Side-chain swaps in an antibody Fv modelled against an acyl carrier protein

The target was an acyl carrier protein from Coriobacteriia: MFESVKDILEHYTEYEVREDSSLMGDLRLSSFDLAAIVAEFEDRFSITVDDRDIVNLVTVQDVIDYLEKKTR

Starting Fv, with heavy (HC) and light (LC) chains each numbered sequentially: VH: EVQLVQSGAEVKKPGSSVKVSCKASGGRFGLDVYSWVRQAPGQGLEWMGGYVPVFGGTNYAQKFQGRVTITADESTSTAYMELSSLRSEDTAVYYCARLLLGPPKTPRSSGGALDYWGQGTLVTVSS VL: DIQMTQSPSSLSASVGDRVTITCRASQSISSYLNWYQQKPGKAPKLLIYDASTLQSGVPSRFSGSGSGTDFTLTISSLQPEDFATYYCQQGLGFPLTFGQGTKLEIK

Folding the sequences together gives this model.
């Protein structure tokens, strides 16, 4: 899961993607980047992201945990 | 499929403000990205800015920075564009459009295509 | 800002003609180039995105090509409903910018 998430995120950030990286802080992703990233994850993993869950997704690990929950 | 329905035409005096609404249906409003584009009579298309409702993020073209405010109301699935300090040069048709974002070629590139458009709202600024 | 220049500004053509419209970007935009059709009194309609991908519901007589700075919209056999103004737009970055438009008129 981490490698799949990292593969997508590397297109949006020049900073190193680690499991503990914060999306907006360490990776410096903008709101527009995040909207595009959500669309890519939905397509890649055949899932629907709930808008209400977004507030809980701060780090790369949070994204991994969310995707694992949504894909089981 | 997304449908965008805009508020009706308006006539405004110089120095006043206008707020145009854009009601969306058929999509996921909070995670969709909305742009506003204007077209003066006989002229081309000019992008004004965009907004991401769920994240609250904005990007305004520098020409409009300080005069334009783009907002949204998720409970009504409605985006808004407000333009202040109106001048006669602001006479135009104002369109809302959904911005379809693709993966960037570089980390700081997040443009896209405008795949669904509202019908347009004519705003006339005259004394 | 990335400037977009279309050529020609206008053209006249007959039904059945092959029509070519070009668009040049002031810097490389890779394949992030979109084409729109606009009829008088109507909103623009997306025809082609990512230089060559047809939007759903767009007739196959429309095609797009190019990458980098030079792009082409082609209509293989012009139909009466194709008389409109066509705009290119770069989708690489903000601010989004449009070409000045190409008006296609019936001869």
């Amino acid at each position: 899961m981490f490698e799949s998430v990292k593969d997508i995120l590397e297109h949006y950030t020049e900073y190193e993607v680690r499991e503990d990286s914060s999306l907006m802080g360490d990776l410096r992703l903008s709101s527009f980047d995040l909207a595009a990233i959500v669309a890519e994850f939905e397509d890649r993993f055949s899932i629907t992201v709930d808008d209400r869950d977004i507030v809980n997704l701060v780090t790369v690990q949070d994204v991994i945990d969310y995707l694992e929950k949504k894909t089981r | 499929e997304v449908q965008l329905v805009q508020s009706g035409a308006e006539v405004k005096k110089p120095g006043s403000s206008v707020k145009v609404s854009c009601k969306a249906s058929g999509g996921r409003f909070g995670l969709d990205v909305y742009s506003w584009v204007r077209q003066a009579p006989g002229q081309g298309l000019e992008w004004m800015g965009g907004y991401v409702p769920v994240f609250g993020g904005t990007n305004y073209a520098q020409k409009f920075q300080g005069r334009v405010t783009i907002t949204a109301d998720e409970s009504t699935s409605t985006a808004y564009m407000e333009l202040s300090s109106l001048r006669s040069e602001d006479t135009a048709v104002y369109y809302c459009a959904r911005l379809l974002l693709g993966p960037p070629k570089t980390p700081r590139s997040s443009g896209g295509a405008l795949d669904y458009w509202g019908q347009g709202t004519l705003v006339t600024v005259s004394s | 800002d990335i400037q977009m220049t279309q050529s020609p500004s206008s053209l006249s053509a007959s039904v059945g003609d092959r029509v070519t419209i070009t668009c040049r970007a002031s810097q490389s935009i890779s394949s992030y180039l979109n084409w729109y059709q606009q009829k008088p009194g109507k909103a623009p309609k997306l025809l082609i995105y990512d230089a060559s991908t047809l939007q759903s519901g767009v007739p196959s007589r429309f095609s797009g090509s190019g990458s980098g700075t030079d792009f082409t919209l082609t209509i293989s056999s012009l139909q009466p409903e194709d008389f409109a103004t066509y705009y290119c737009q770069q989708g690489l970055g903000f601010p989004l910018t449009f070409g000045q438009g190409t008006k296609l008129e019936i001869k």

All structures and binding outcomes here were computed, and none came from an assay.

Mutant 1. G to S at HC position 30 was paired with R to G at HC position 108. G30 had grazed target D51, and R108 had formed a salt bridge with target E14. The predicted effect on binding was an improvement, and this mutant became the parent sequence, the benchmark for further swaps. S30 hydrogen-bonded to D51, while G108 only brushed target Y12. The new bond may have outweighed the lost bridge, although neither swap was tested alone.

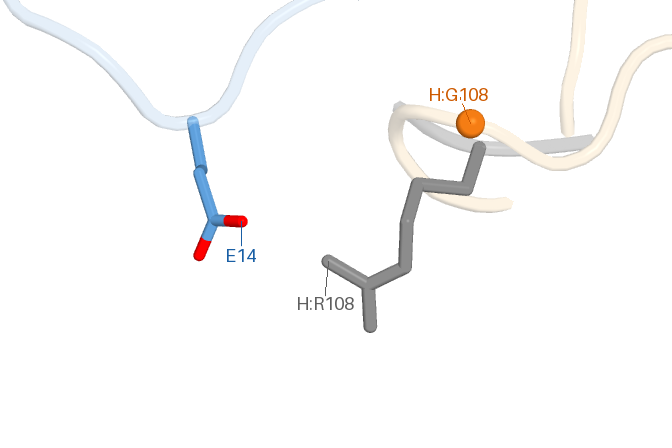
HC R108G near target E14, with the old side chain gray, the new one orange and target residues blue. Dashes in these pictures mark polar contacts in a single prediction; only those that persist from model to model count as bonds in the text.

Mutant 2. The HC swaps were L to E at position 31, Y to R at 51 and P to W at 104. L31 had contacted target V38, D51 and I54, Y51 had grazed target F32, and P104 had met target H11 and Y12. The modelled variant was seemingly a far weaker binder and was dropped. No reliable pose emerged. A carboxylate near target E42 and D51 could have been repelled, but the other swaps were also drastic.

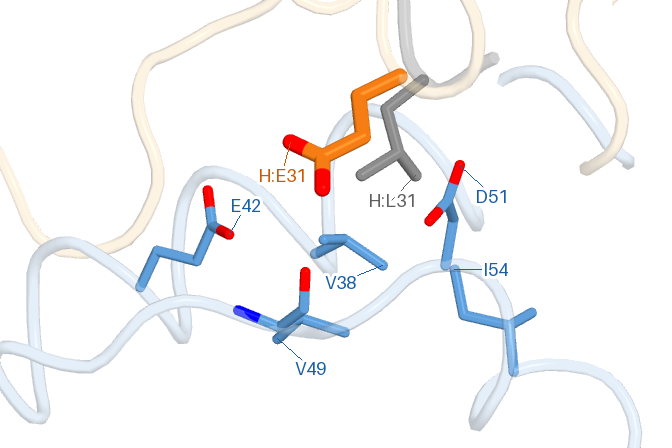
HC L31E, overlaid on the parent's pose, with target V38, E42, V49, D51 and I54.

Mutant 3. L to R at HC position 31 replaced the leucine touching target V38, D51 and I54. The computed effect was neutral for binding, and the parent sequence stayed. R31 formed salt bridges with target E42 and D51 and hydrogen-bonded to the target V49 backbone, but left V38. The polar gains perhaps only offset the cost of desolvating a charge.

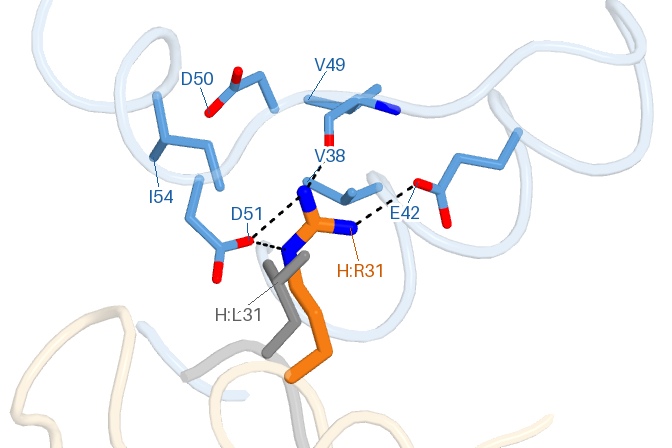
HC L31R with target V38, E42, V49, D50, D51 and I54.

Mutant 4. F to Y at HC position 55 added a hydroxyl to the ring lying against target S31, L34 and I54. Predicted binding matched that of the parent sequence, which was kept. Y55 preserved these contacts and reached target M24, suggesting that either ring suited this largely nonpolar patch.

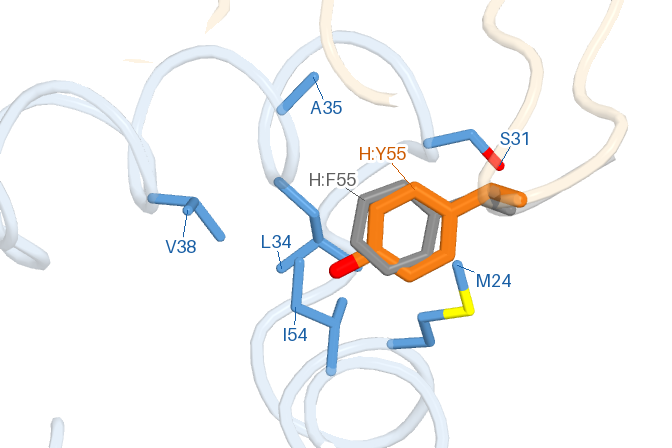
HC F55Y with target M24, S31, L34, A35, V38 and I54.

Mutant 5. S to I at HC position 110 removed a hydroxyl bonded to target D33. The modelled variant was seemingly a stronger binder and became the parent sequence. I110 made no lasting target contact, while HC R28 gained a salt bridge to target D51 and HC L31 lost touch with that residue. The benefit was possibly indirect, through the shape of CDR-H3.

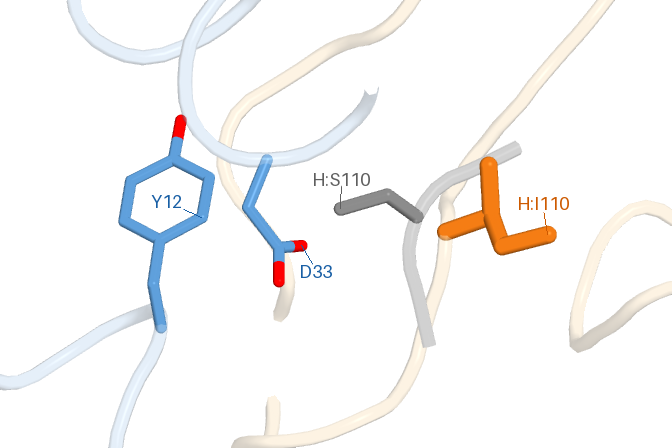
HC S110I with target Y12 and D33.

Mutant 6. F to Y at HC position 55 accompanied G to S at LC position 93. F55 had touched target S31, L34, A35 and I54, while G93 had no stable contact. The computed effect was neutral, so neither swap was retained. Y55 lost A35 and S93 stayed clear of the target, leaving the interface much as before.

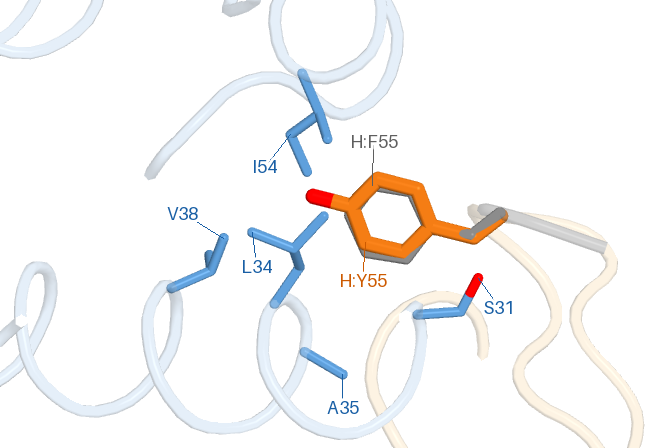
HC F55Y with target S31, L34, A35, V38 and I54.

Mutant 7. P to L at HC position 104 replaced the proline resting against target H11 and Y12. The predicted effect, judged against the parent sequence, was a reduction in binding, and the swap was discarded. L104 kept those neighbours, but HC R28 lost its bridge to target D51, and contacts with target V38 and A35 lapsed. Proline's rigidity probably helped position the loop.

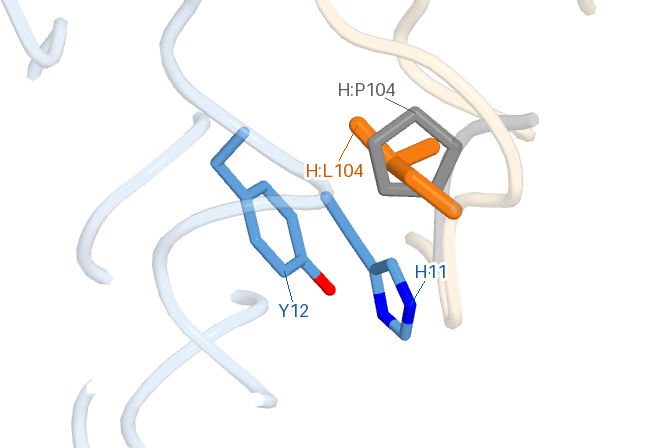
HC P104L with target H11 and Y12.

Mutant 8. S to T at HC position 30 altered a hydrogen-bond donor to target D51. The modelled variant seemed no different as a binder and was not kept. T30 made the same bond, and its extra methyl apparently added nothing.

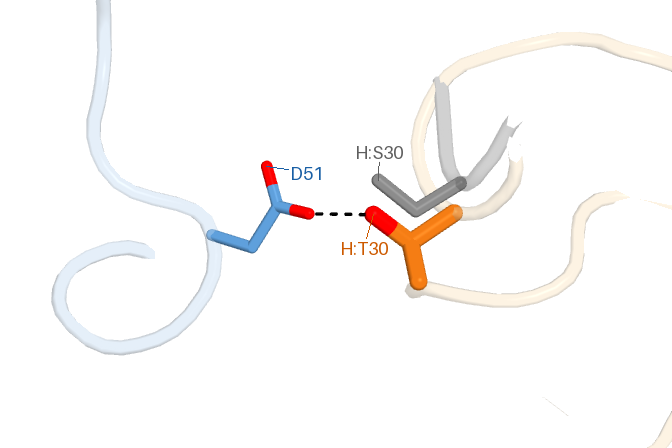
HC S30T with target D51.

Mutant 9. V to S at HC position 33, N to S at HC position 59 and F to Y at LC position 94 changed residues that all touched target F32. The computed effect was strongly unfavorable for binding, and the parent sequence stood. Each replacement still met F32, but HC L101 lost target A36. Smaller or more polar side chains probably enclosed the phenyl ring less well, though no single swap could be blamed.

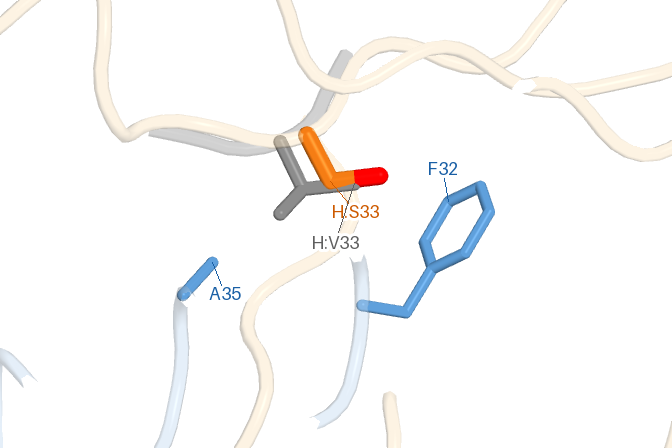
HC V33S with target F32 and A35.

Mutant 10. The HC swaps were L to R at position 31, D to L at 32 and F to Y at 55. L31 had contacted target V38 and I54, F55 had covered the target L34 patch, and D32 had no steady partner. Predicted binding was about unchanged, and none was adopted. R31 again bridged to target E42 and D51, L32 made no lasting contact, and Y55 lost target A35. Charge pairing seemingly just compensated for lost packing.

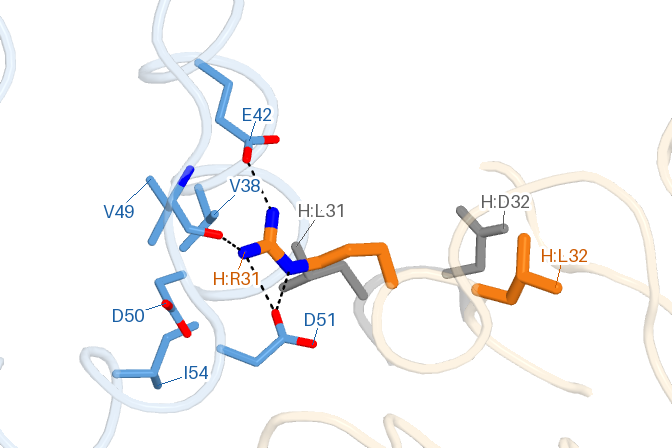
HC L31R and D32L with target V38, E42, V49, D50, D51 and I54.

Mutant 11. L to R at HC position 31, beside target V38 and I54, was combined with G to S at the noncontacting LC position 93. The modelled variant appeared to bind like the parent sequence, which remained. S93 found no partner, while R31 kept the leucine's contacts and added its salt bridges. These may have been redundant, since HC R28 already engaged target E42 and D51.

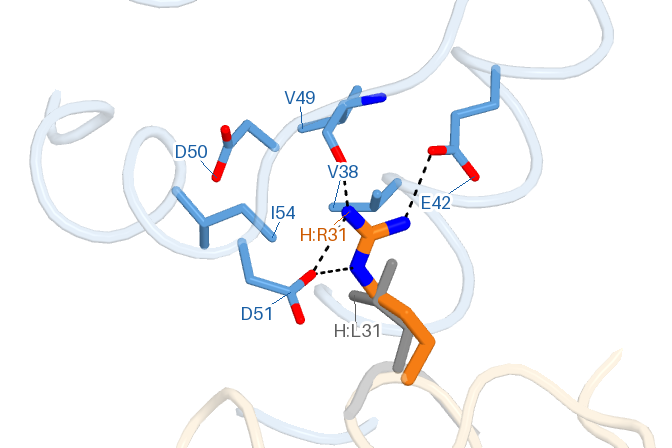
HC L31R with target V38, E42, V49, D50, D51 and I54.

Mutant 12. T to G at HC position 106 removed a side chain that skimmed target H11. The computed effect was neutral, and the swap was not carried forward. G106 also skimmed H11, and HC P103 lost target E40. The threonine probably contributed little.

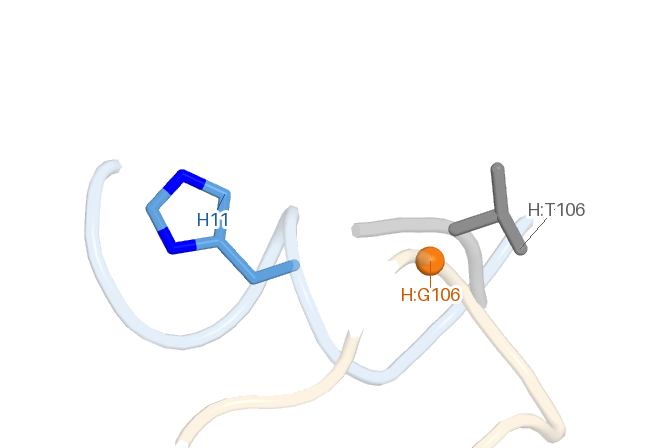
HC T106G with target H11.

Mutant 13. P to V at HC position 53, which had no regular contact, joined F to Y at HC position 55, on the target L34 patch. The predicted effect on binding was neutral, leaving the parent sequence in place. V53 stayed off the target and Y55 kept all but target A35, so CDR-H2 apparently did not depend on this proline.

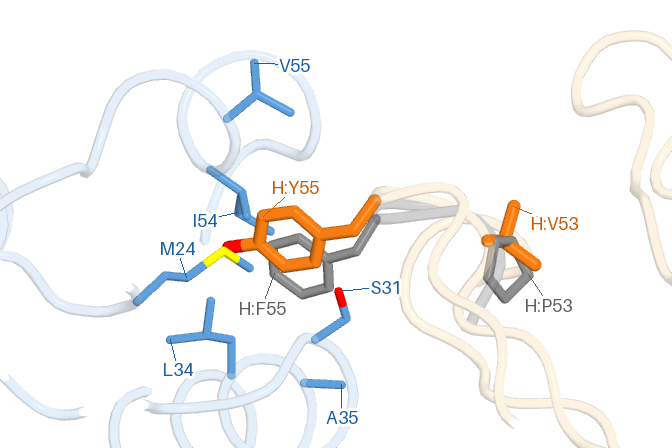
HC F55Y and P53V with target M24, S31, L34, A35, I54 and V55.

Mutant 14. The HC swaps were S to N at position 30, F to Y at 55 and G to E at 56. S30 had bonded to target D51, F55 had touched target S31, L34, A35 and I54, and G56 had no steady partner. The modelled variant was seemingly a stronger binder and became the parent sequence. N30 both bonded to and lay against D51, Y55 exchanged A35 for target M24, and E56 made no lasting contact. Y55 alone had been neutral, so the gain presumably involved the other swaps or the combination.

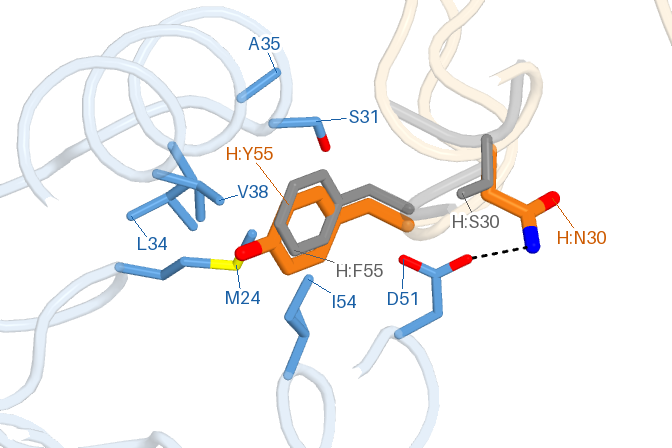
HC F55Y and S30N with target M24, S31, L34, A35, V38, D51 and I54.

Mutant 15. N to S at HC position 30, the partner of target D51, came with A to I at HC position 113 and G to S at LC position 93, both noncontacting. The computed effect was neutral, and the parent sequence was retained. S30 kept the hydrogen bond, and the others stayed off the target. Asparagine was therefore probably not the sole source of the preceding gain.

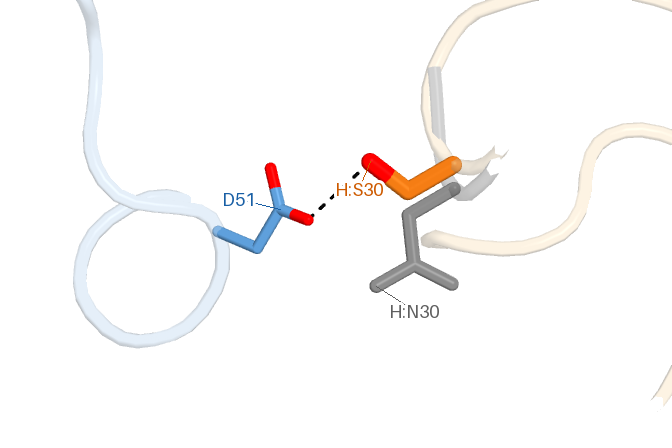
HC N30S with target D51.

Mutant 16. L to R was made at both HC position 31, which touched target V38 and I54, and HC position 100, which had no stable contact. Predicted binding stayed level with the parent sequence, and both swaps were dropped. R100 found no partner. R31 again traded V38 for salt bridges, apparently an even exchange.

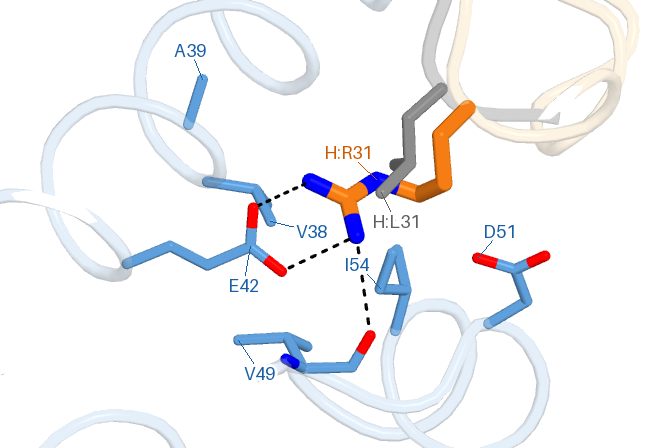
HC L31R with target V38, A39, E42, V49, D51 and I54.

Mutant 17. G to K at HC position 57 was paired with S to R at HC position 109. G57 had lightly touched target S31 and F32, while S109 had no steady contact. The modelled variant seemed a much weaker binder and was rejected. K57 lay against S31, and R109 engaged nothing. Lysine may have crowded the interface or strained the loop, but the contacts did not explain so large a loss.

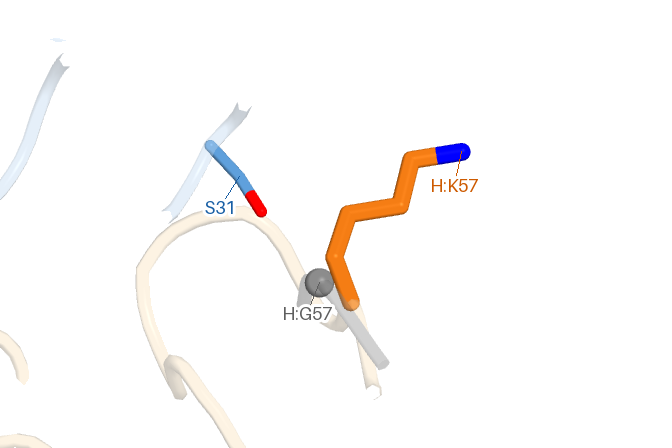
HC G57K with target S31.

Mutant 18. The HC swaps were N to S at position 30, D to L at 32 and K to E at 105. Only N30 had held a steady contact, with target D51. The computed effect was strongly unfavorable for binding, so the parent sequence stood. S30 lost the hydrogen bond, and L32 and E105 made no lasting contact. Since S30 and L32 had each appeared in neutral mutants, the charge reversal near an acidic target was the likeliest cause, though it was not isolated.

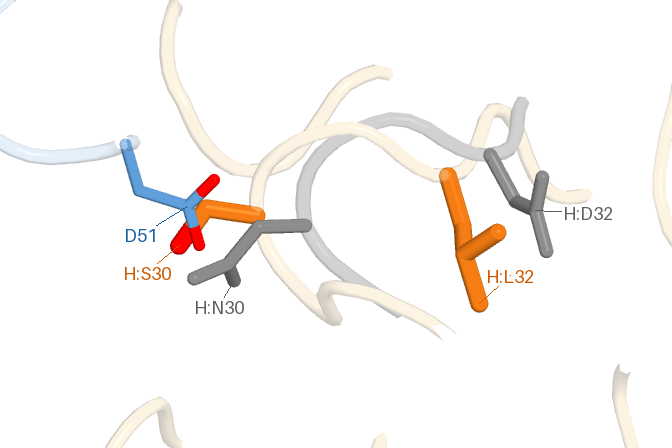
HC N30S and D32L with target D51.

Mutant 14 was the best design overall, carrying HC swaps G30N, F55Y, G56E, R108G and S110I. It was predicted to bind far better than the starting Fv, with moderate confidence in the modelled interface.

Final sequence: VH: EVQLVQSGAEVKKPGSSVKVSCKASGGRFNLDVYSWVRQAPGQGLEWMGGYVPVYEGTNYAQKFQGRVTITADESTSTAYMELSSLRSEDTAVYYCARLLLGPPKTPGSIGGALDYWGQGTLVTVSS VL: DIQMTQSPSSLSASVGDRVTITCRASQSISSYLNWYQQKPGKAPKLLIYDASTLQSGVPSRFSGSGSGTDFTLTISSLQPEDFATYYCQQGLGFPLTFGQGTKLEIK

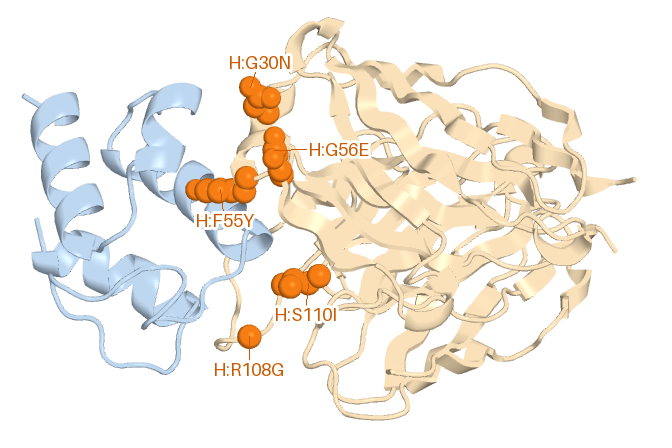
The final complex, with the target pale blue, the binder pale orange and side chains differing from the start as orange spheres.

The predictions favored a close, mostly nonpolar enclosure of target F32 by HC V33, V52, N59 and L101 and LC F94. The patch around target L34 and I54 accepted either F or Y at HC position 55. Target E42 and D51 were served by HC R28 and a small hydrogen-bond donor (S, T or N) at HC position 30, while L and R did equally well at HC position 31. In CDR-H3, prolines covered target H11 to E14, with P preferred to L at position 104 and I to S at position 110.

The models argued against replacing HC P104 or making the residues around target F32 smaller and more polar. On the weaker evidence of combined swaps, they also disfavored acidic residues at HC positions 31 and 105 and the pairing of long basic side chains at HC positions 57 and 109. Extra salt bridges from HC position 31 brought no predicted gain.